# Reshaping a minibinder against a Nitrospirota pectinesterase

Let's begin with the surface our binder covers. On this pectinesterase from Nitrospirota, it takes in a largely hydrophobic helix, the strands beside it and several loops. The binder, a helical protein of 94 residues, lays its second helix across this patch.

The target sequence: MGFEPNYIVVDGQAFSKAKLALDNHVYKNCQIDDCDLYYSGGQYELLDTHITNSRLILNHPAKGIYNALQIFKMKSPGSRIVFE

The starting binder: NNSPDDNSPESDLDFISIVDSLVRDLKKGATMLQLILKFAQFSRRQFRRGMSFRALLRKAKRAFSRAVRKARREGYKEIAEIMQEILENVKKML

A model of the two together, with the target as the first chain:
């Protein structure tokens, strides 16, 4: 809910084929397509932001978070979660 | 295992709320990755408040079970199938 003092606000941007950090970022009114999203266990927020054809790269996150996200592991095509 | 949040009625309401939010996102065309990213922050908050992993799974089981029944009653077949698959994953991990 609250943000850390060093957060970065990304507002109204479109990203394609990019590597984006989630930790300490707020993505607001963004379009994210065909990107790699990097998460290391910090806080982030996504507001009015659409994400397509992208993957989540987990980079030393707390094990509890990693394990909790396994509940979304789908058998169907089109689900794209990469746990590293 | 039994932190105060593990047995709190307020945390049960929090789980109902987050899952309802995920369903609303799906109705608006959200992708699975968007759901994952929202739940990741919710999970982070629960763990920082002292919730155990097994308690998170137990509360998720109840909330996703409710969501499956609700989606079926409302005629949202595809959403119900997604919620059911998540529920089955939760059950496998318990």
């Amino acid at each position: 809910m609250g943000f850390e003092p060093n957060y970065i606000v990304v507002d109204g941007q479109a990203f394609s084929k990019a590597k984006l950090a989630l930790d300490n970022h707020v993505y607001k009114n963004c379009q994210i397509d065909d990107c790699d999203l990097y998460y290391s266990g910090g806080q982030y927020e996504l507001l009015d932001t659409h994400i397509t054809n992208s993957r989540l790269i987990l980079n030393h996150p707390a094990k509890g978070i990693y394990n909790a996200l396994q509940i979304f592991k789908m058998k169907s095509p089109g689900s794209r979660i990469v746990f590293e | 295992n039994n932190s105060p949040d593990d047995n709190s009625p307020e945390s049960d309401l929090d789980f109902i709320s987050i899952v309802d939010s995920l369903v609303r996102d799906l109705k608006k065309g959200a992708t699975m990755l968007q759901l994952i990213l929202k739940f990741a922050q919710f999970s982070r908050r629960q763990f920082r408040r002292g919730m155990s992993f097994r308690a998170l799974l137990r509360k998720a089981k109840r909330a996703f079970s409710r969501a499956v029944r609700k989606a079926r009653r409302e005629g949202y077949k595809e959403i119900a199938e997604i919620m059911q698959e998540i529920l089955e994953n939760v059950k496998k991990m318990l």

Binder helix 2 reaches from target I51 and L56 in the strands, past Y44 in a loop, to I65 and L69 on the target's helix. Binder helices 3 and 4 add contacts around target A68 and I71.

Every structure and binding verdict you'll meet comes from computation, with no experiment behind it. All mutations are in the binder, and each mutant is compared with the parent sequence, meaning the best design up to that point.

## L33V

We start on helix 2, where L33 rests against target I51, S54 and R55. With L33V, predicted binding is diminished. Valine keeps I51 and finds S79, but loses the other two. It is probably too short for this spot, and its branching near the backbone suits a helix less well.

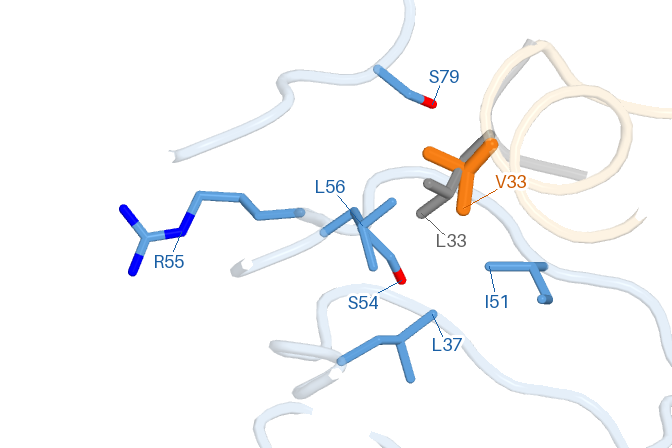
L33V near target I51, S54 and R55, with the old side chain gray, the new one orange and target residues blue. Here and below, any dashes link polar atoms that lie close in one sampled model; the text goes by what most predictions agree on, which may be fewer bonds.

## L33M and F64D

Now that leucine becomes methionine, while F64, which lies against target I71 from helix 3, becomes aspartate. By the model's reckoning, this mutant is a far weaker binder than the parent sequence. No reliable complex emerges. A charge beside I71 could be costly, but we can't yet separate the two mutations.

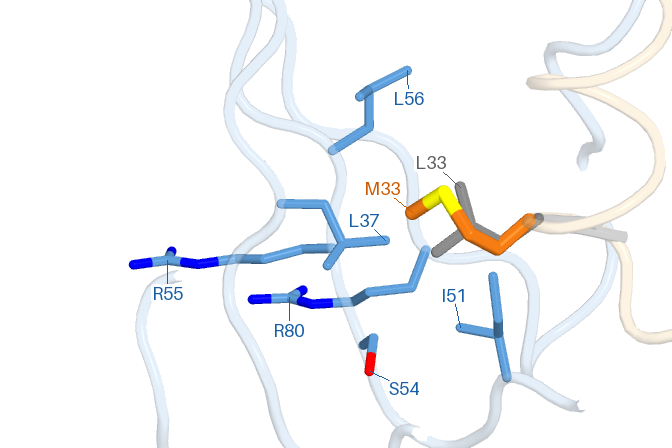
L33M, overlaid on the parent's pose, near target I51, R55 and L56.

## L33M

Take L33M alone, again replacing the leucine on target I51, S54 and R55. The complex is predicted to form more readily. Methionine holds I51 and R55 and trades S54 for target L56 and S79, so a longer, flexible chain seems to fit better. That also points to F64D as the trouble in the pair. L33M joins the parent sequence.

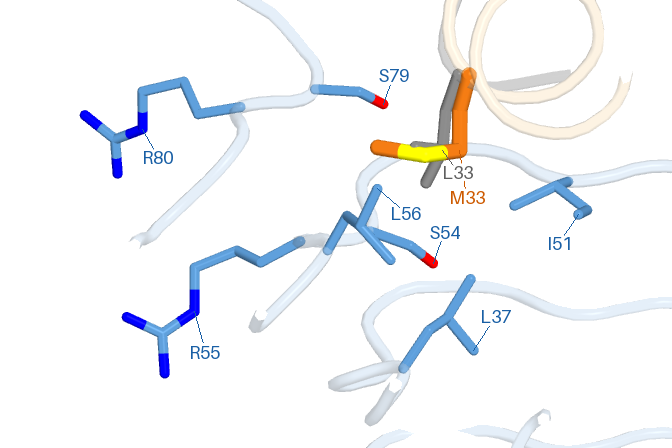
L33M among target I51, R55, L56 and S79.

## F47N

Farther along helix 2, F47 covers target I65 and A68. In terms of predicted binding, F47N is a big step backward. Asparagine leaves both for target K63, and binder A40 loses target L69. A small polar group is presumably a poor cover for this nonpolar stretch.

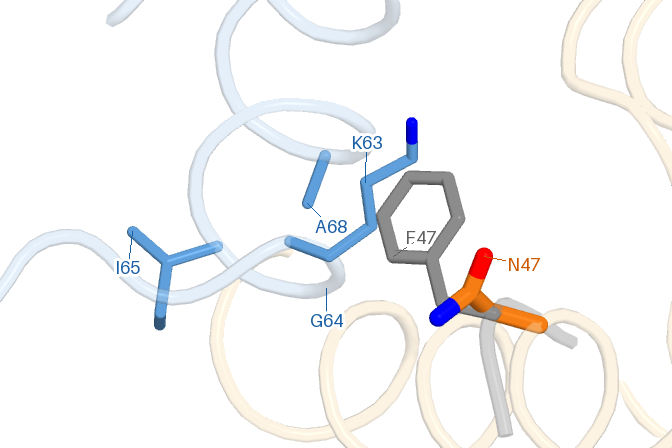
F47N beside target K63, I65 and A68.

## L37F

Binder L37 nestles against target Y44, L46 and L56, and its backbone hydrogen-bonds to Y44. With L37F, the binder is expected to bind much worse. Yet the ring keeps those partners and adds target L22, L37 and I51. Meanwhile, binder Q34 loses its packing on target H50 and I51 and its hydrogen bond to the I51 backbone. The extra bulk may gain contacts at a neighbor's expense.

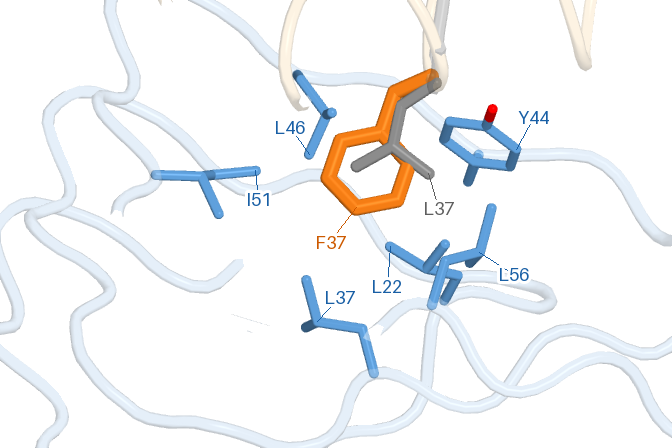
L37F among target L22, Y44, L46 and I51.

## F53Y and N89I

Here we examine F53Y with N89I. F53 sits on target N67 and A68, while N89, on helix 4, hydrogen-bonds to the backbone of target I71 and K73. Predicted binding is sharply diminished, and the model finds no convincing placement. Isoleucine's side chain cannot make those bonds, a plausible cause, though the tyrosine may contribute.

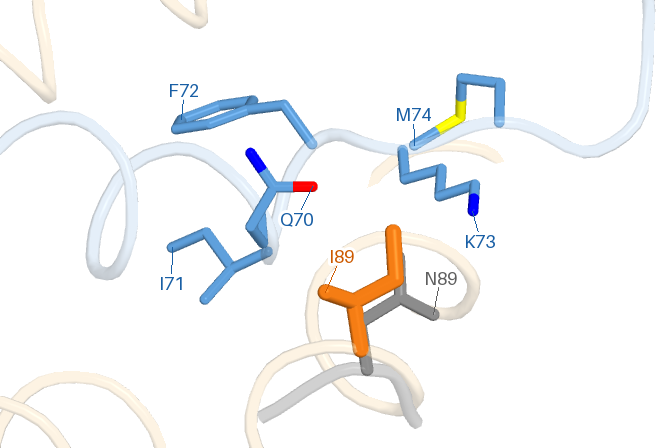
N89I, overlaid on the parent's pose, near target I71 and K73.

## F53L

F53L changes only the ring on target N67 and A68. The model rates this mutant about as good a binder as the parent sequence. Leucine touches the same two residues, which suggests the contact needs no aromatic ring. We keep F53.

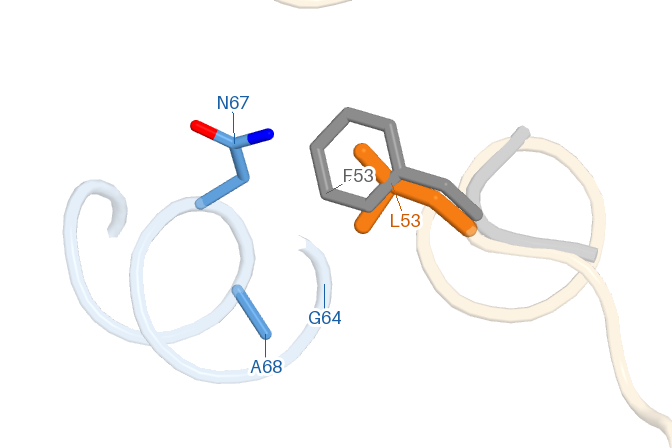
F53L next to target N67 and A68.

## L56I

Binder L56, on helix 3, only grazes target A68. Upon L56I, the complex is predicted to form far less readily, with no dependable pose. So faint a contact doesn't explain that. Perhaps the altered branching disturbs the binder's own packing.

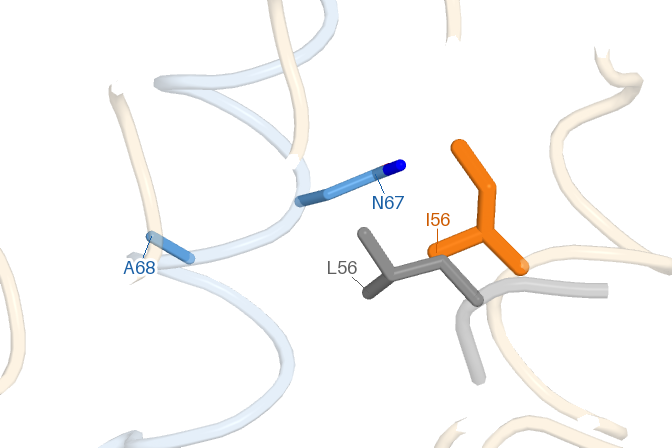
L56I near target N67 and A68.

## G29Q and L37F

G29, in a binder loop, just brushes target H50. This mutant combines G29Q with L37F, at the leucine on target Y44, L46 and L56. For predicted binding, the pair is a major setback, and no credible complex appears. L37F already fared badly alone, so we learn little about G29Q.

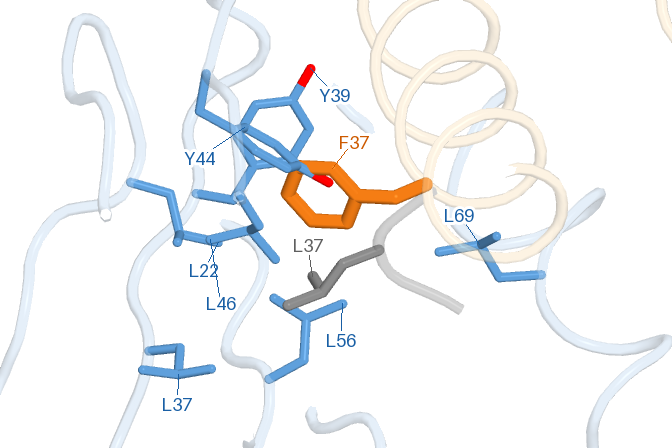
L37F, overlaid on the parent's pose, near target Y44, L46 and L56.

## S3N and M33L

S3 lies in a loop with no lasting target contact, whereas M33 meets target I51, R55, L56 and S79. With S3N and M33L, the binder ends up binding worse in the prediction. N3 stays uninvolved, and leucine returns to its old partners, giving up target L56 and S79. That lost reach is the likely cause.

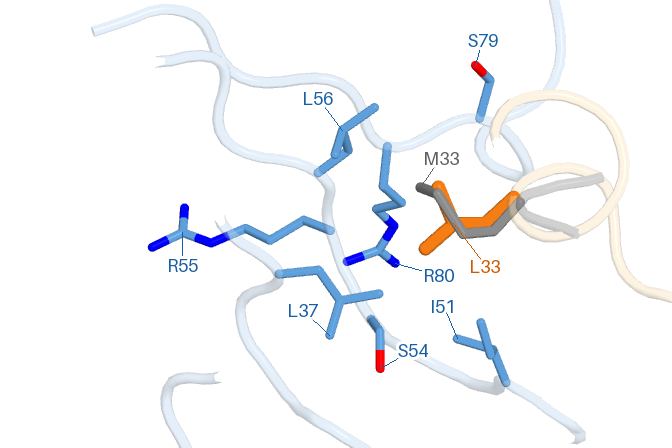
M33L among target I51, S54, R55 and L56.

## M33F and Q41V

Next we pair M33F, in the site by target I51, with Q41V. Q41 hydrogen-bonds to target Y39 and the backbone of G42 and Y44. Modelled binding is greatly diminished, leaving no trustworthy pose. A rigid ring may crowd position 33, or valine may serve poorly at 41; we can't tell which.

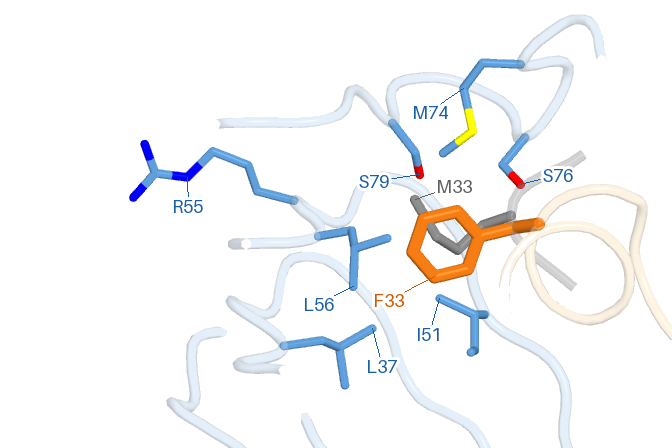
M33F near target I51, R55 and L56.

## M33D

M33D replaces the methionine against target I51, R55, L56 and S79. By the model's reckoning, this is a far weaker binder, and it cannot be placed with confidence. You might hope for a salt bridge to R55, but the site apparently favors nonpolar packing over a short, charged side chain.

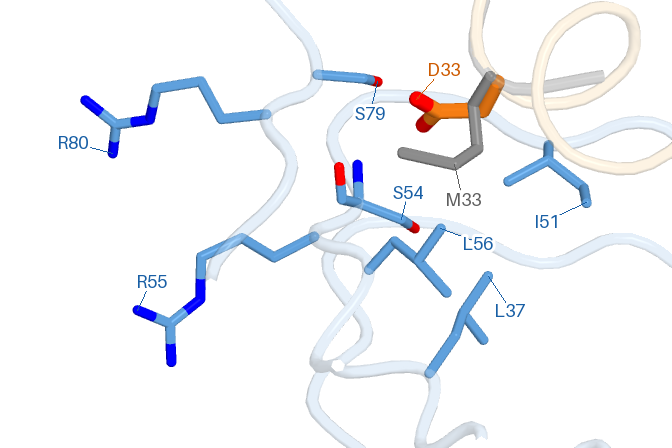
M33D, overlaid on the parent's pose, near target I51, R55 and L56.

## F47Y

F47Y adds a hydroxyl to the ring on target I65 and A68. The complex is predicted to form more readily. Tyrosine keeps both contacts, adds target G64 and hydrogen-bonds to N67, although binder Q41 loses its bonds to target Y39 and G42. The gain probably comes from adding a polar tip while keeping the ring, which asparagine lacked. F47Y enters the parent sequence.

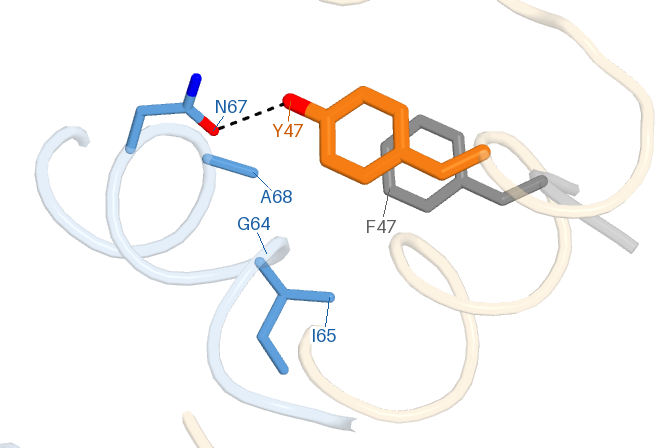
F47Y beside target G64, I65, N67 and A68.

## S3N and Y47F

Now S3N, away from the interface, comes with Y47F, at the tyrosine that covers target G64, I65 and A68 and bonds to N67. In predicted binding, this is a step backward. Phenylalanine loses G64 and N67, while binder Q41 regains its bonds. Since N3 makes no steady contact, the missing hydroxyl is the likelier explanation.

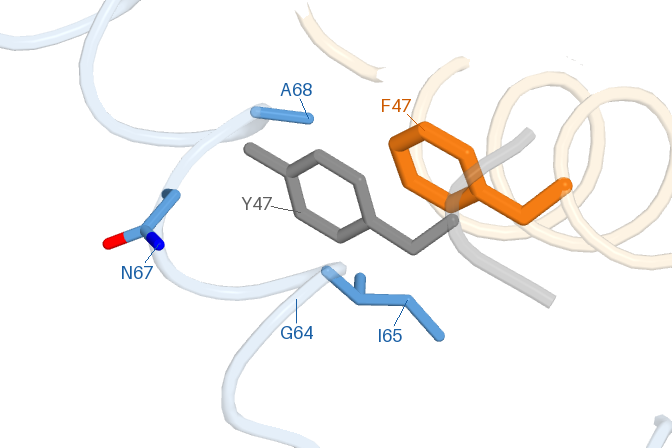
Y47F beside target G64, I65, N67 and A68.

## A40S and Q41I

In the middle of helix 2, A40 touches target L69, and Q41 now leans on target Y44 and bonds to its backbone. With A40S and Q41I, the binder is expected to bind better. Serine keeps L69 and gains a hydrogen bond to Y44, while isoleucine packs against Y44. A small polar group and a nonpolar neighbor may suit both sides of tyrosine's chemistry, but neither mutation can claim the credit alone. Both go into the parent sequence.

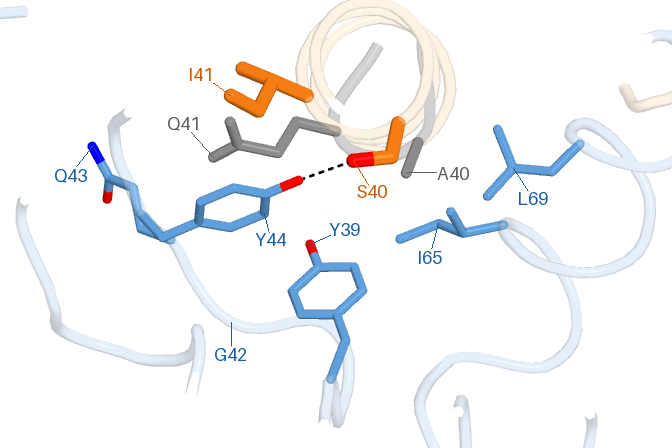
A40S and Q41I near target Y44 and L69.

## R44G

Binder R44 hydrogen-bonds to the backbone of target G41 and lies along G42, Q43 and I65. When we examine R44G, predicted binding falls steeply, and the model settles on no reliable arrangement. Glycine removes the side chain linking the target's loop and helix, and may also loosen binder helix 2.

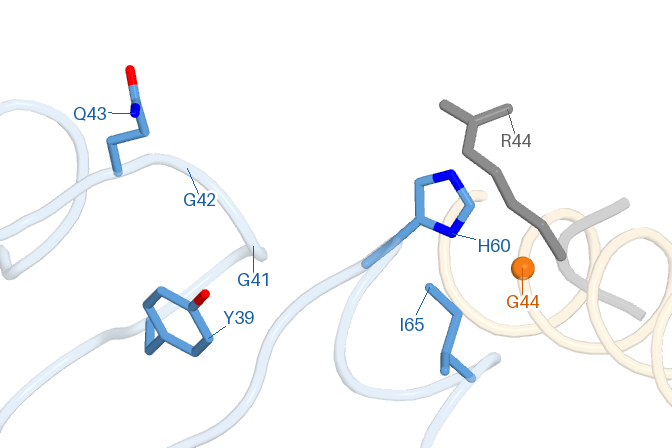
R44G near target G41, G42, Q43 and I65.

## N89Q

N89Q lengthens the amide that bonds to the backbone of target I71 and K73. The model judges this mutant a much weaker binder than the parent sequence, with no convincing pose. The chemistry is unchanged, so reach probably matters: one extra carbon could misplace the amide.

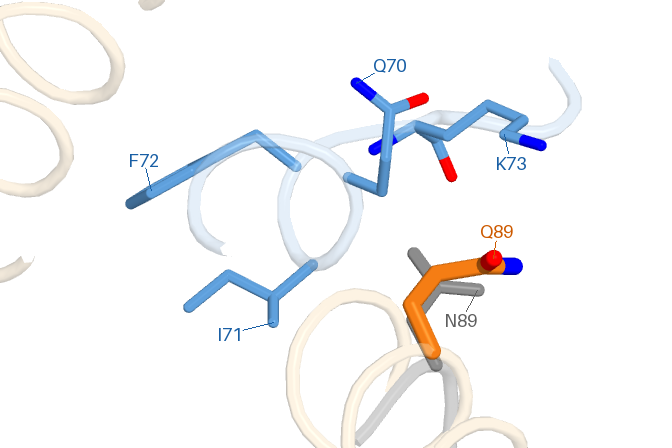
N89Q, overlaid on the parent's pose, near target I71 and K73.

## I86H

Also on helix 4, I86 fits against target I71, F72 and M74. Upon I86H, the complex is predicted to form far less readily, and its geometry is left uncertain. A flat, polar ring is likely a poor match for three hydrophobic partners.

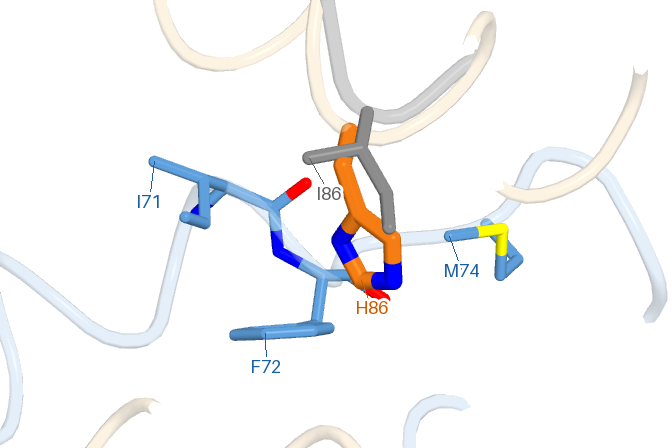
I86H, overlaid on the parent's pose, near target I71, F72 and M74.

## S40A and R44A

S40A removes the hydroxyl bonded to target Y44, and R44A trims the arginine spanning target G41 to I65. For predicted binding, the pair is a large step backward, without a dependable complex. Earlier parents managed with alanine at 40, so suspicion falls on losing the arginine. Alanine favors helices, which suggests that R44G also suffered from more than flexibility.

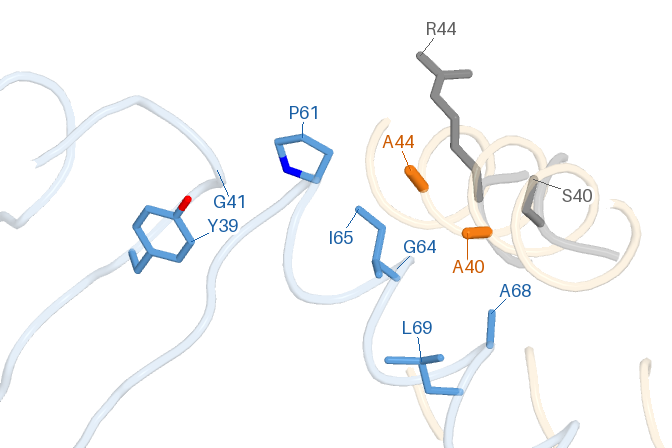
S40A and R44A near target G41, I65 and L69.

## What this target wants

Our best design carries L33M, A40S, Q41I and F47Y. It is predicted to bind far better than the starting binder, and its interface is modelled with confidence.

Its sequence: NNSPDDNSPESDLDFISIVDSLVRDLKKGATMMQLILKFSIFSRRQYRRGMSFRALLRKAKRAFSRAVRKARREGYKEIAEIMQEILENVKKML

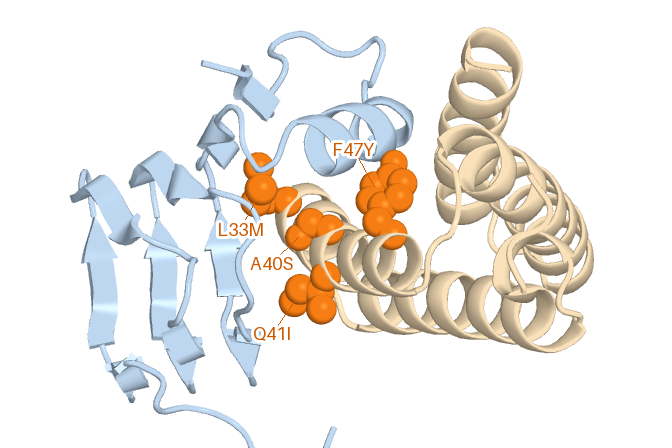
The final complex, with the target pale blue, the binder pale orange and side chains that differ from the start as orange spheres.

So what do the predictions favor? Along binder helix 2, they favor flexible methionine at 33, against target I51 and L56, and leucine at 37. Serine at 40 and isoleucine at 41 work as a pair on target Y44, and arginine at 44 holds the target's G41 backbone. Position 47 prefers a ring with a hydroxyl, whose hydrogen-bond partner in the final model is the backbone of target G64.

Around target I71, F72 and M74, the predictions favor hydrophobic side chains at binder 64 and 86, with asparagine at 89 to meet the target's backbone. Binder 53 accepts phenylalanine or leucine, while 56 prefers leucine to isoleucine.

They argue against aspartate at 33 and probably 64, valine at 33, phenylalanine at 37, asparagine at 47, histidine at 86, a longer amide at 89 and a shortened side chain at 44. The modelled surface rewards well-fitted nonpolar packing, with polar groups placed where they can reach a partner.